Shikimate kinase is the enzyme that phosphorylates shikimate on the route to the aromatic amino acids. The site considered here has two parts: a helix ending in a short loop, and a second helix end and loop from much later in the chain.

Target sequence: MSLDTPLILIGPAATGKTTLGQIVAASLSVPFVDIDEIAEPYYEESGWNLEKLSHRSSIVGRVAAEREWEAARAHAVCRVLDDHPDAVIALGAGHTSYKNEHHLQRVRTALKDAPCVLLVLPSADRSEALSTLRNRSLVSKGTYWISSGHDFLAEWLDDQGTRGLATATLITGSESPETTAKRIVTMLQRTDS

Starting design, an 80-residue minibinder: MTAAEKLELILKAAGGTEEQKALFLLNFIFGAPVKAENAIAVQQIEDRVEKELFKYSEEERVEIWKAKKELAKEIKRERQ

The predicted pose of the binder on its target:
């Protein structure tokens, strides 16, 4: 099956993927899908839902529970690509980050024909990127993404699996979302030629 | 001590206002969204609850989870 999706956005939480995806999709006159808004039915196909996650978190702790449902997250990636082949798609940080190589390979296979998988980061400097994303997460979502001493934000930022899925990396810096989205659209039109 | 009584001790130790604890439970059990103004407090409650919870055995943690679920259902009904 060929993928007609013009753009798949990946990266850690708080990079602005949803906002950028919305603007780019509107500019291209295609649908926009944020996997985090529509994935619950997909997780249920794998025997997972929020109730099970809360149950497992209470039993084994949040970090261990996050490892237990990697297959459900990988399945959701496959399903959103199947259901929305023409959309700009934003994937969550956990949809490209796996400890089990089998699940990463499943996602790699699902993305192999996508023309653009764009890793969005605020800075090329790791320390600056982490600081920026942590501050944005605290201000906008009230979380620093640390649970029981485990730093999920750093995990996502450092994740080599996620980086290996990207066809390109976009550094947003201090640009407005509108300016960044224009750069994305220009980049997509250049690769068409 | 019952699972409900253990949960009461855990929530007392986690701190926060009664409203923030309610928001934690609704978010934790049902995924109810938390507005930015409460998000830090709810995250802190979640972290402290997890810390306190691991003072109990695995079997006790299962029963405490059931108590969290029942309390969250009660809160949801009261807010309808």
């Amino acid at each position: 099956m060929s993928l007609d999706t013009p753009l798949i956005l990946i990266g850690p939480a708080a990079t602005g993927k949803t906002t950028l995806g919305q603007i780019v999709a509107a500019s291209l006159s295609v649908p926009f899908v944020d996997i985090d808004e529509i994935a619950e039915p997909y997780y249920e196909e794998s025997g997972w839902n929020l109730e099970k996650l809360s149950h497992r978190s209470s039993i084994v702790g949040r970090v261990a529970a996050e490892r237990e449902w990697e297959a459900a997250r990988a399945h959701a990636v496959c399903r959103v690509l199947d259901d929305h082949p023409d959309a700009v798609i934003a994937l969550g940080a956990g949809h490209t980050s796996y400890k089990n190589e089998h699940h990463l390979q499943r996602v790699r296979t699902a993305l192999k024909d996508a023309p653009c998988v764009l890793l969005v980061l605020p800075s090329a400097d790791r320390s600056e990127a982490l600081s920026t994303l942590r501050n944005r997460s605290l201000v906008s979502k009230g979380t620093y993404w640390i649970s029981s001493g485990h730093d999920f934000l750093a995990e996502w930022l450092d994740d080599q699996g996620t980086r290996g899925l990207a066809t390109a990396t976009l550094i947003t810096g201090s640009e407005s979302p509108e300016t960044t989205a224009k750069r994305i659209v220009t980049m997509l039109q250049r690769t068409d030629s | 001590m019952t699972a409900a009584e253990k949960l009461e001790l855990i929530l007392k130790a986690a701190g926060g206002t009664e409203e923030q604890k309610a928001l934690f439970l609704l978010n934790f059990i049902f995924g109810a969204p938390v507005k930015a103004e409460n998000a830090i407090a709810v995250q802190q409650i979640e972290d402290r609850v997890e810390k306190e919870l691991f003072k109990y055995s695995e079997e006790e943690r299962v029963e405490i989870w059931k108590a969290k679920k029942e309390l969250a259902k009660e809160i949801k009904r009261e807010r309808q």

Every structure and binding outcome here comes from computational prediction, not from measurement.

At the start, binder helix 4 lies along the target helix from Glu51 to Ile59, joined by Phe28 from binder helix 2. Binder helix 3 reaches from target Val60, Gly61 and Arg62 across to the target loop spanning Gly142 to Ser148. Each trial edits the template, meaning the best design so far, and is compared with it.

## Trial 1: I29Y and K68R

With I29Y and K68R, predicted affinity falls. In the template, binder Ile29 on helix 2 grazes target Glu51 and Ser54, while binder Lys68 on helix 4 hydrogen-bonds to target Ser58. Both replacements are bulkier and may crowd the target helix, but the variant has no reliable pose in which to check this.

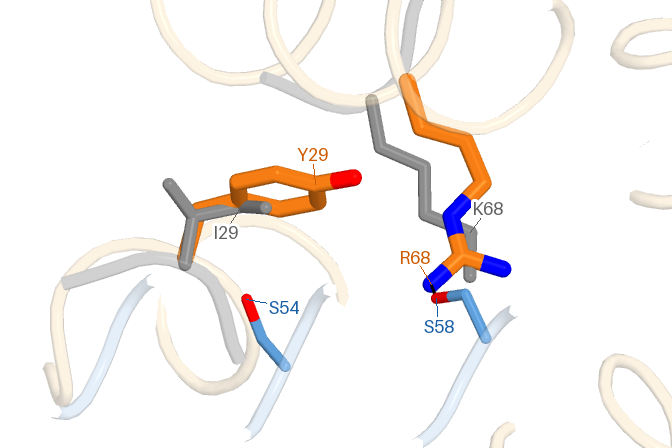
K68R and I29Y near target Ser54 and Ser58, with old side chains in gray, new ones in orange and target residues in blue. Only one of the repeated predictions is pictured each time, with dashes for its possible hydrogen bonds; the text goes by what most predictions agree on, which may be fewer bonds.

## Trial 2: I29L and W65Y

Pairing I29L with W65Y makes predicted affinity fall. Binder Trp65, on helix 4, spreads over target Glu51, Ser54, His55 and Ser58 and hydrogen-bonds to Ser54. Tyrosine has a smaller ring and a differently placed donor, so it may fit less well. The variant's placement is uncertain, however, and the edit at 29 could also contribute.

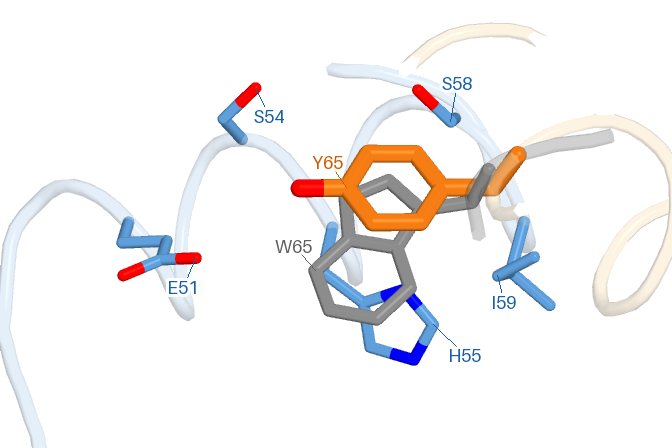
W65Y beside target Glu51, Ser54, His55, Ser58 and Ile59.

## Trial 3: E46A and F54M

E46A and F54M both alter helix 3, and predicted affinity rises sharply. Binder Ala46 gives up glutamate's salt bridge to target Arg62. Binder Phe54 rested against target Ile59, Val60 and Gly61, whereas methionine only skims that stretch.

Elsewhere, binder Gln43 trades a hydrogen bond to target Thr143 for packing against target Tyr144, binder Glu50 gains contact with target Gly61, and binder Arg61 loses its bond to the backbone of target Ser58. A smaller residue and a more flexible one may let helix 3 settle differently. Both edits enter the template.

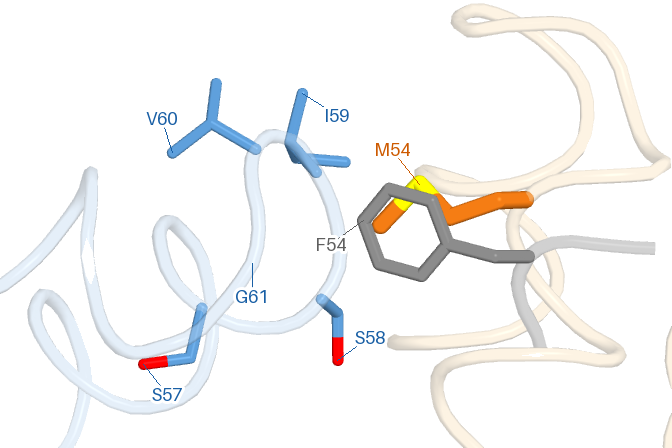
F54M beside the target stretch from Ser57 to Gly61.

## Trial 4: A36F and W65L

After A36F and W65L, predicted affinity falls steeply. Binder Ala36, on helix 3, sits against target Val139, where a phenyl ring may lack room. Leucine at binder position 65 can supply neither tryptophan's broad face nor its hydrogen bond to target Ser54. No dependable pose emerges, and either edit could be responsible.

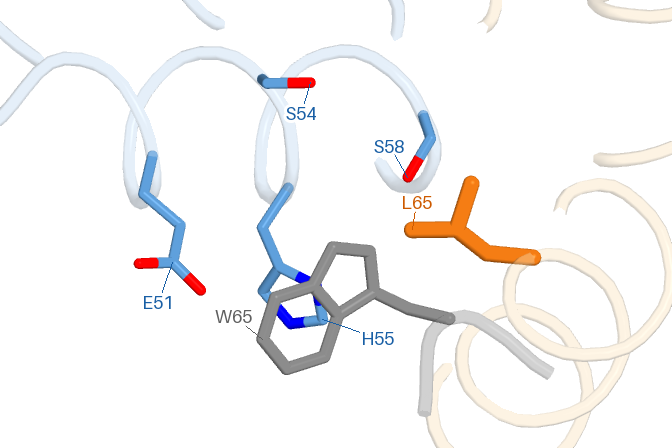
W65L with target Glu51, Ser54, His55 and Ser58.

## Trial 5: K35S and V62H

The edits are K35S and V62H, and predicted affinity rises. Binder position 35, in a loop, brushes target Gly142 both before and after. On helix 4, binder Val62 lay against target His55 and Ile59, while histidine packs against His55 and also hydrogen-bonds to it. That polar contact is a plausible source of the gain, though the edits are not separated. Both are carried forward.

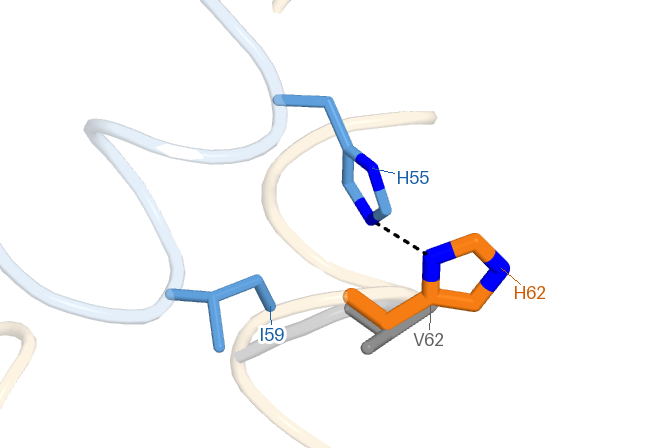
V62H next to target His55 and Ile59.

## Trial 6: K21L and H62E

K21L together with H62E brings a fall in predicted affinity. Binder position 21, on helix 2, has no lasting target contact in either form. Binder Glu62 keeps the hydrogen bond to target His55 but packs against target Ile59 instead. Binder Phe28 also loses its packing, and binder Trp65 its bond to target Ser54, suggesting a looser fit along the target helix.

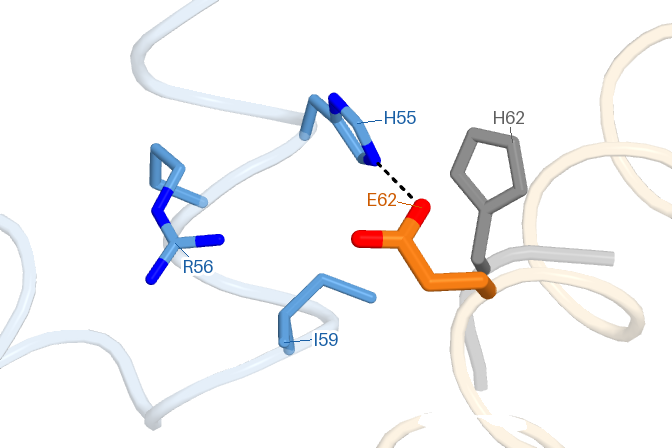
H62E among target His55, Arg56 and Ile59.

## Trial 7: F28I and R61E

When F28I and R61E are made, predicted affinity falls a long way. Binder Phe28 normally covers target Ser54 and Ser57, and binder Arg61 lies against target Ile59 and hydrogen-bonds to its backbone. Isoleucine lacks the flat ring, and glutamate cannot replace arginine as a donor. Either loss could matter, but the variant cannot be placed with confidence.

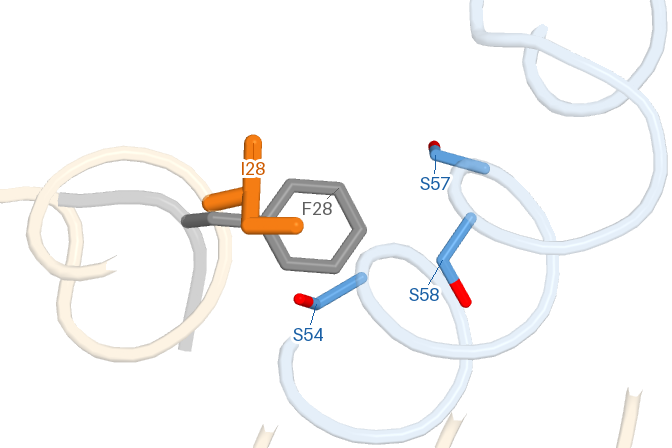
F28I near target Ser54, Ser57 and Ser58.

## Trial 8: A36G and M54F

A36G accompanies the reversion M54F, and predicted affinity falls sharply. Binder Gly36 loses alanine's light contacts with target Leu138, Val139 and Gly142. Binder Phe54 again covers target Ile59 to Gly61, where methionine in the template rests on Val60.

Despite that wider contact, binder Gln43 loses its packing against target Tyr144 and Ile146, as does binder Asp47 against target Ser148. The rigid ring may shift helix 3, or glycine may destabilize it. More contact at one position need not improve the whole interface.

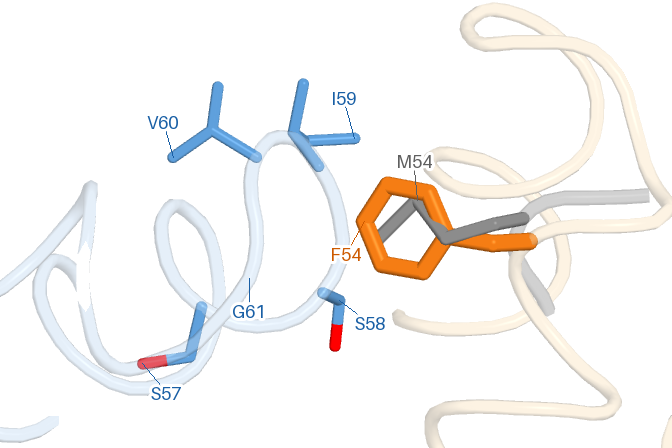
M54F alongside target residues Ser57 to Gly61.

## Trial 9: A39L and Q43I

With A39L and Q43I on helix 3, there is a large fall in predicted affinity. Binder Ala39 fits against target Gly142, and binder Gln43 lies along target Tyr144, Ile146 and Ser147. The variant has no trustworthy pose. Leucine may be too big for so close an approach, and branched, nonpolar isoleucine may follow the loop less well than glutamine.

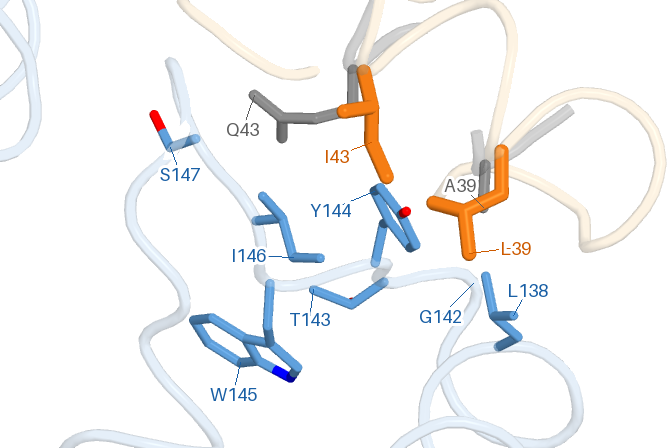
A39L and Q43I, overlaid on the template's pose, with target Leu138 and Gly142 to Ser147.

## Trial 10: I40Q and K68L

I40Q and K68L are combined, and predicted affinity falls heavily. Binder Ile40, on helix 3, meets target Leu138 and Tyr144, a hydrophobic patch that probably suits a polar amide less well. Leucine at binder position 68 cannot keep the hydrogen bond to target Ser58. The variant's binding geometry is unresolved, so both explanations remain tentative.

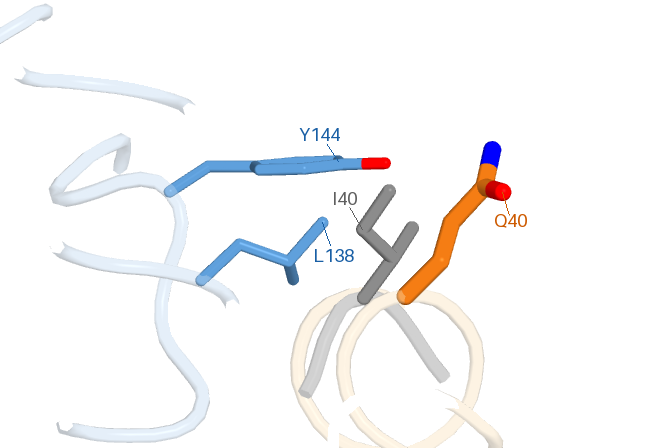
I40Q with target Leu138 and Tyr144.

## Trial 11: F28I and W65F

Under F28I and W65F, predicted affinity falls steeply. Binder Phe65 still lies against target Ser54, His55 and Ser58, but loses tryptophan's contact with target Glu51 and its bond to Ser54. Binder Ile28 makes a backbone hydrogen bond to target Ser54 in place of the old ring packing, and binder His62 shifts its packing from target His55 to Ile59. The target helix appears to prefer broad aromatic cover.

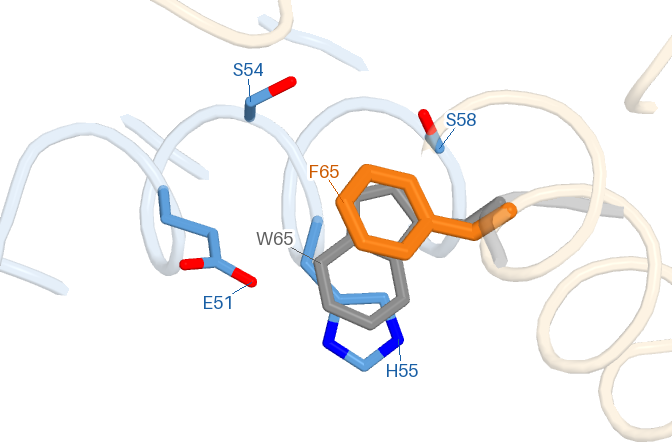
W65F facing target Glu51, Ser54, His55 and Ser58.

## Trial 12: E8K and K68M

E8K together with K68M brings a rise in predicted affinity. Binder position 8, on helix 1, makes no persistent target contact with either side chain. Binder Met68 only brushes target Ser58, to which lysine hydrogen-bonded, and binder Asp47 loses its packing against target Ser148. The contacts do not explain the gain, but the lysine's bond is evidently dispensable here. Both edits join the template.

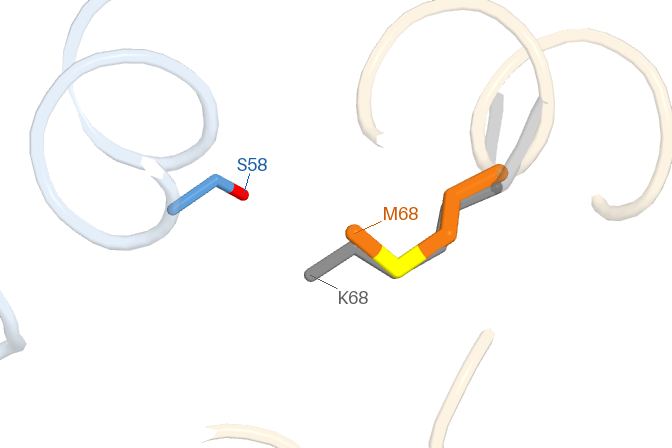
K68M beside target Ser58.

## Trial 13: A36L and Q44W

After A36L and Q44W, both on helix 3, predicted affinity falls. Binder Leu36 exchanges alanine's packing against target Val139 for glancing contacts with target Leu138, Val139, Lys141 and Gly142. Binder Gln44 lightly touched target Tyr144, and tryptophan finds no stable partner. The extra bulk seems to add no useful packing.

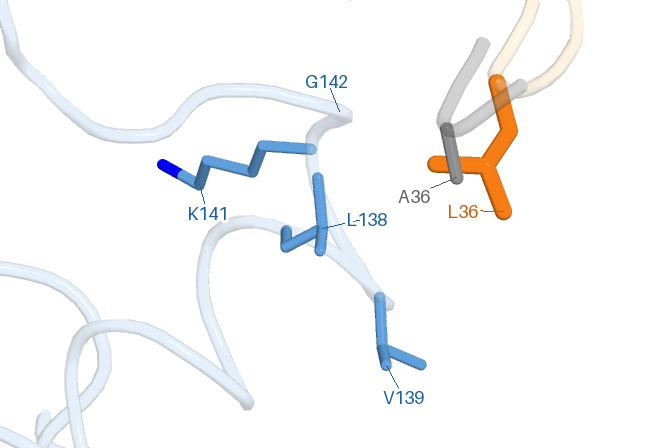
A36L near target Leu138, Val139, Lys141 and Gly142.

## Trial 14: H62N and K69L

H62N and K69L, on helix 4, leave predicted affinity essentially unchanged. Binder Asn62 preserves the hydrogen bond to target His55 without the ring packing. Binder Leu69 still lies against target Glu51 but forfeits lysine's salt bridge, and binder Met54 loses its packing against target Val60. These losses appear tolerable together, but the template stays as it is.

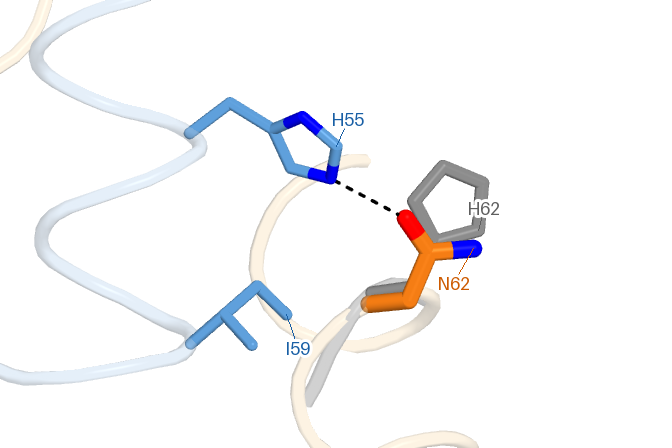
H62N with target His55 and Ile59.

## Trial 15: S35L and E50A

The edits are S35L and E50A, and predicted affinity falls sharply. Binder Ser35 only grazes target Gly142. Binder Glu50, on helix 3, links both parts of the site: it rests against target Gly61 and hydrogen-bonds to target Ser148 and the backbone of target Arg62. Alanine cannot make that link, which is the likelier cause, although the edits are paired and the variant lacks a reliable pose.

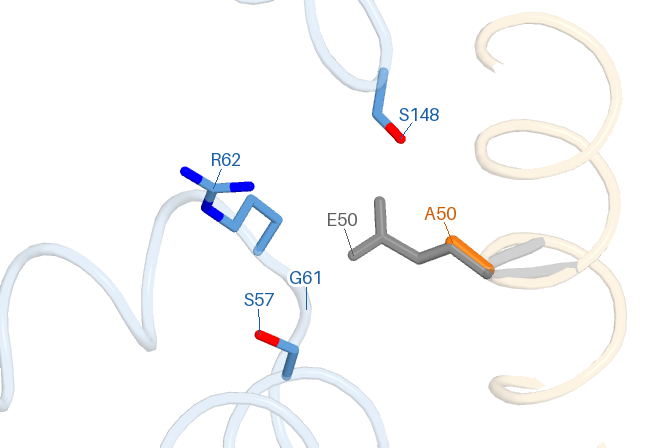
E50A, overlaid on the template's pose, with target Ser57, Gly61, Arg62 and Ser148.

## Trial 16: D47E and K69R

D47E and K69R each preserve charge, and predicted affinity falls a long way. Binder Asp47, on helix 3, hydrogen-bonds to the backbone of target Ser148, whereas the longer glutamate merely skims target Ile146 to Ser148. Binder Arg69 touches target Glu51 without the salt bridge, and binder Met54 loses its packing against target Val60. Trial 14 tolerates those latter losses, which points to side-chain length at binder position 47.

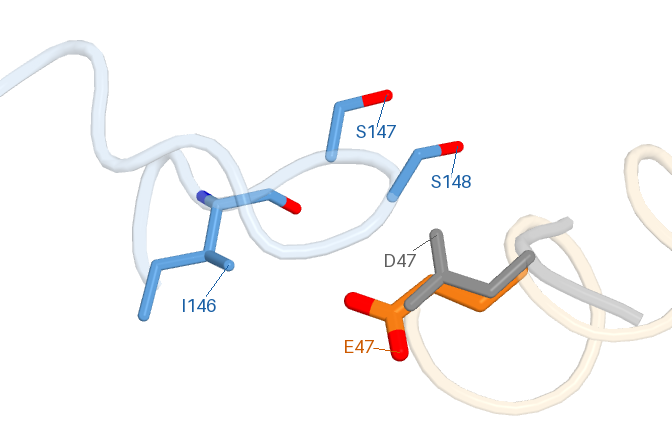
D47E beside target Ile146, Ser147 and Ser148.

## Trial 17: M54L and E58V

With M54L and E58V, predicted affinity falls heavily. Binder Met54 rests on target Val60, and binder Glu58, on helix 4, on target Ile59. Their replacements each just graze Ile59, perhaps because shorter, branched chains lack the reach. Farther away, binder Ala36 loses its packing against target Val139, and binder Gln43 swaps packing against target Ile146 for a bond to its backbone.

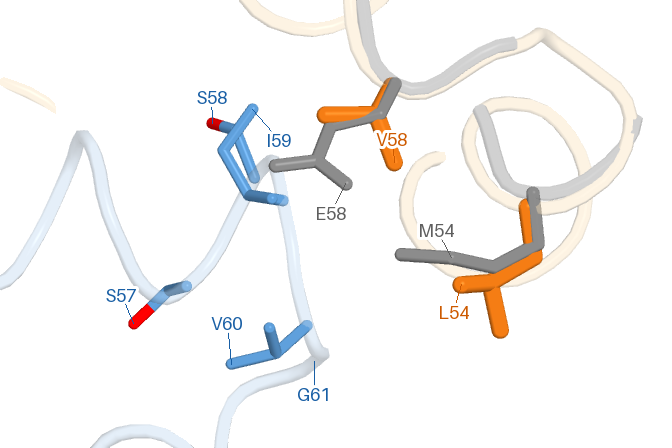
M54L and E58V along target Ser57 to Gly61.

## Trial 18: I40L and E50L

I40L and E50L produce a large fall in predicted affinity. Binder Ile40 lies against target Tyr144, and leucine presents a different shape there. Leucine at binder position 50 cannot accept the hydrogen bonds from target Arg62 and Ser148. No convincing pose is found, but the result agrees with trial 15 in suggesting that the glutamate matters.

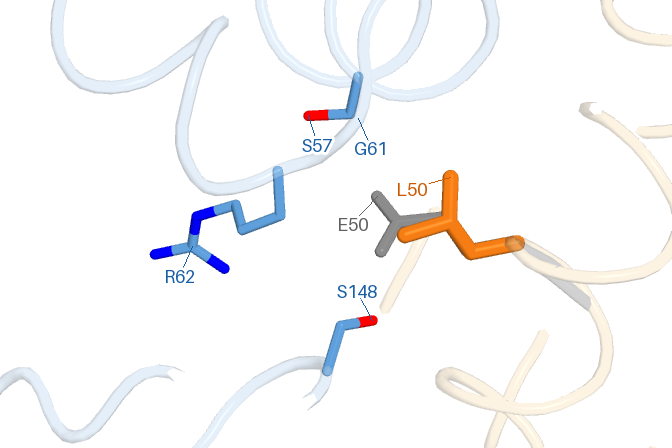
E50L, overlaid on the template's pose, with target Ser57, Gly61, Arg62 and Ser148.

## The final design

The best design overall is the template from trial 12, carrying E8K, K35S, E46A, F54M, V62H and K68M. Its predicted affinity is far above that of the start, and its interface is modelled with confidence.

Final sequence: MTAAEKLKLILKAAGGTEEQKALFLLNFIFGAPVSAENAIAVQQIADRVEKELMKYSEEERHEIWKAMKELAKEIKRERQ

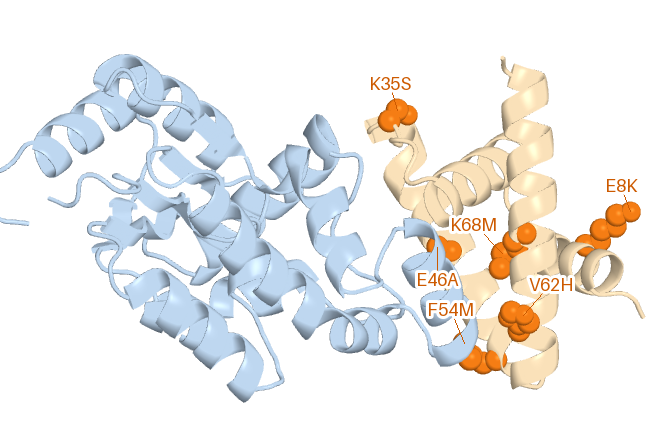
The whole final complex, with the target in pale blue, the binder in pale orange and side chains that differ from the start as orange spheres.

## What this target wants

Because every trial pairs two edits, the preferences of single positions are inferences. Along the target helix, the predictions favor broad aromatic side chains: binder Phe28 over target Ser54 and Ser57, and binder Trp65 combining wide cover with a hydrogen bond. At binder position 62 they favor a neutral hydrogen-bonding partner for target His55, either histidine or apparently asparagine. Around target Ile59 and Val60, they favor the long, flexible side chains of binder Met54, Glu58 and Arg61.

Toward the other part of the site, the predictions favor small alanines at binder positions 36 and 39, with hydrophobic binder Ile40 and slender, polar Gln43 against target Tyr144. They also favor carboxylates of the appropriate reach, with binder Asp47 bonding to target Ser148 and binder Glu50 bridging that serine and the backbone of target Arg62.

The salt bridges from binder positions 46 and 69, and the hydrogen bond from 68, appear expendable. The changes that the predictions disfavor on the binder are shrinking the aromatic side chains at 28 and 65, adding bulk at 36 or 39, placing glycine at 36, putting phenylalanine or leucine at 54, lengthening Asp47 and removing the carboxylate of Glu50.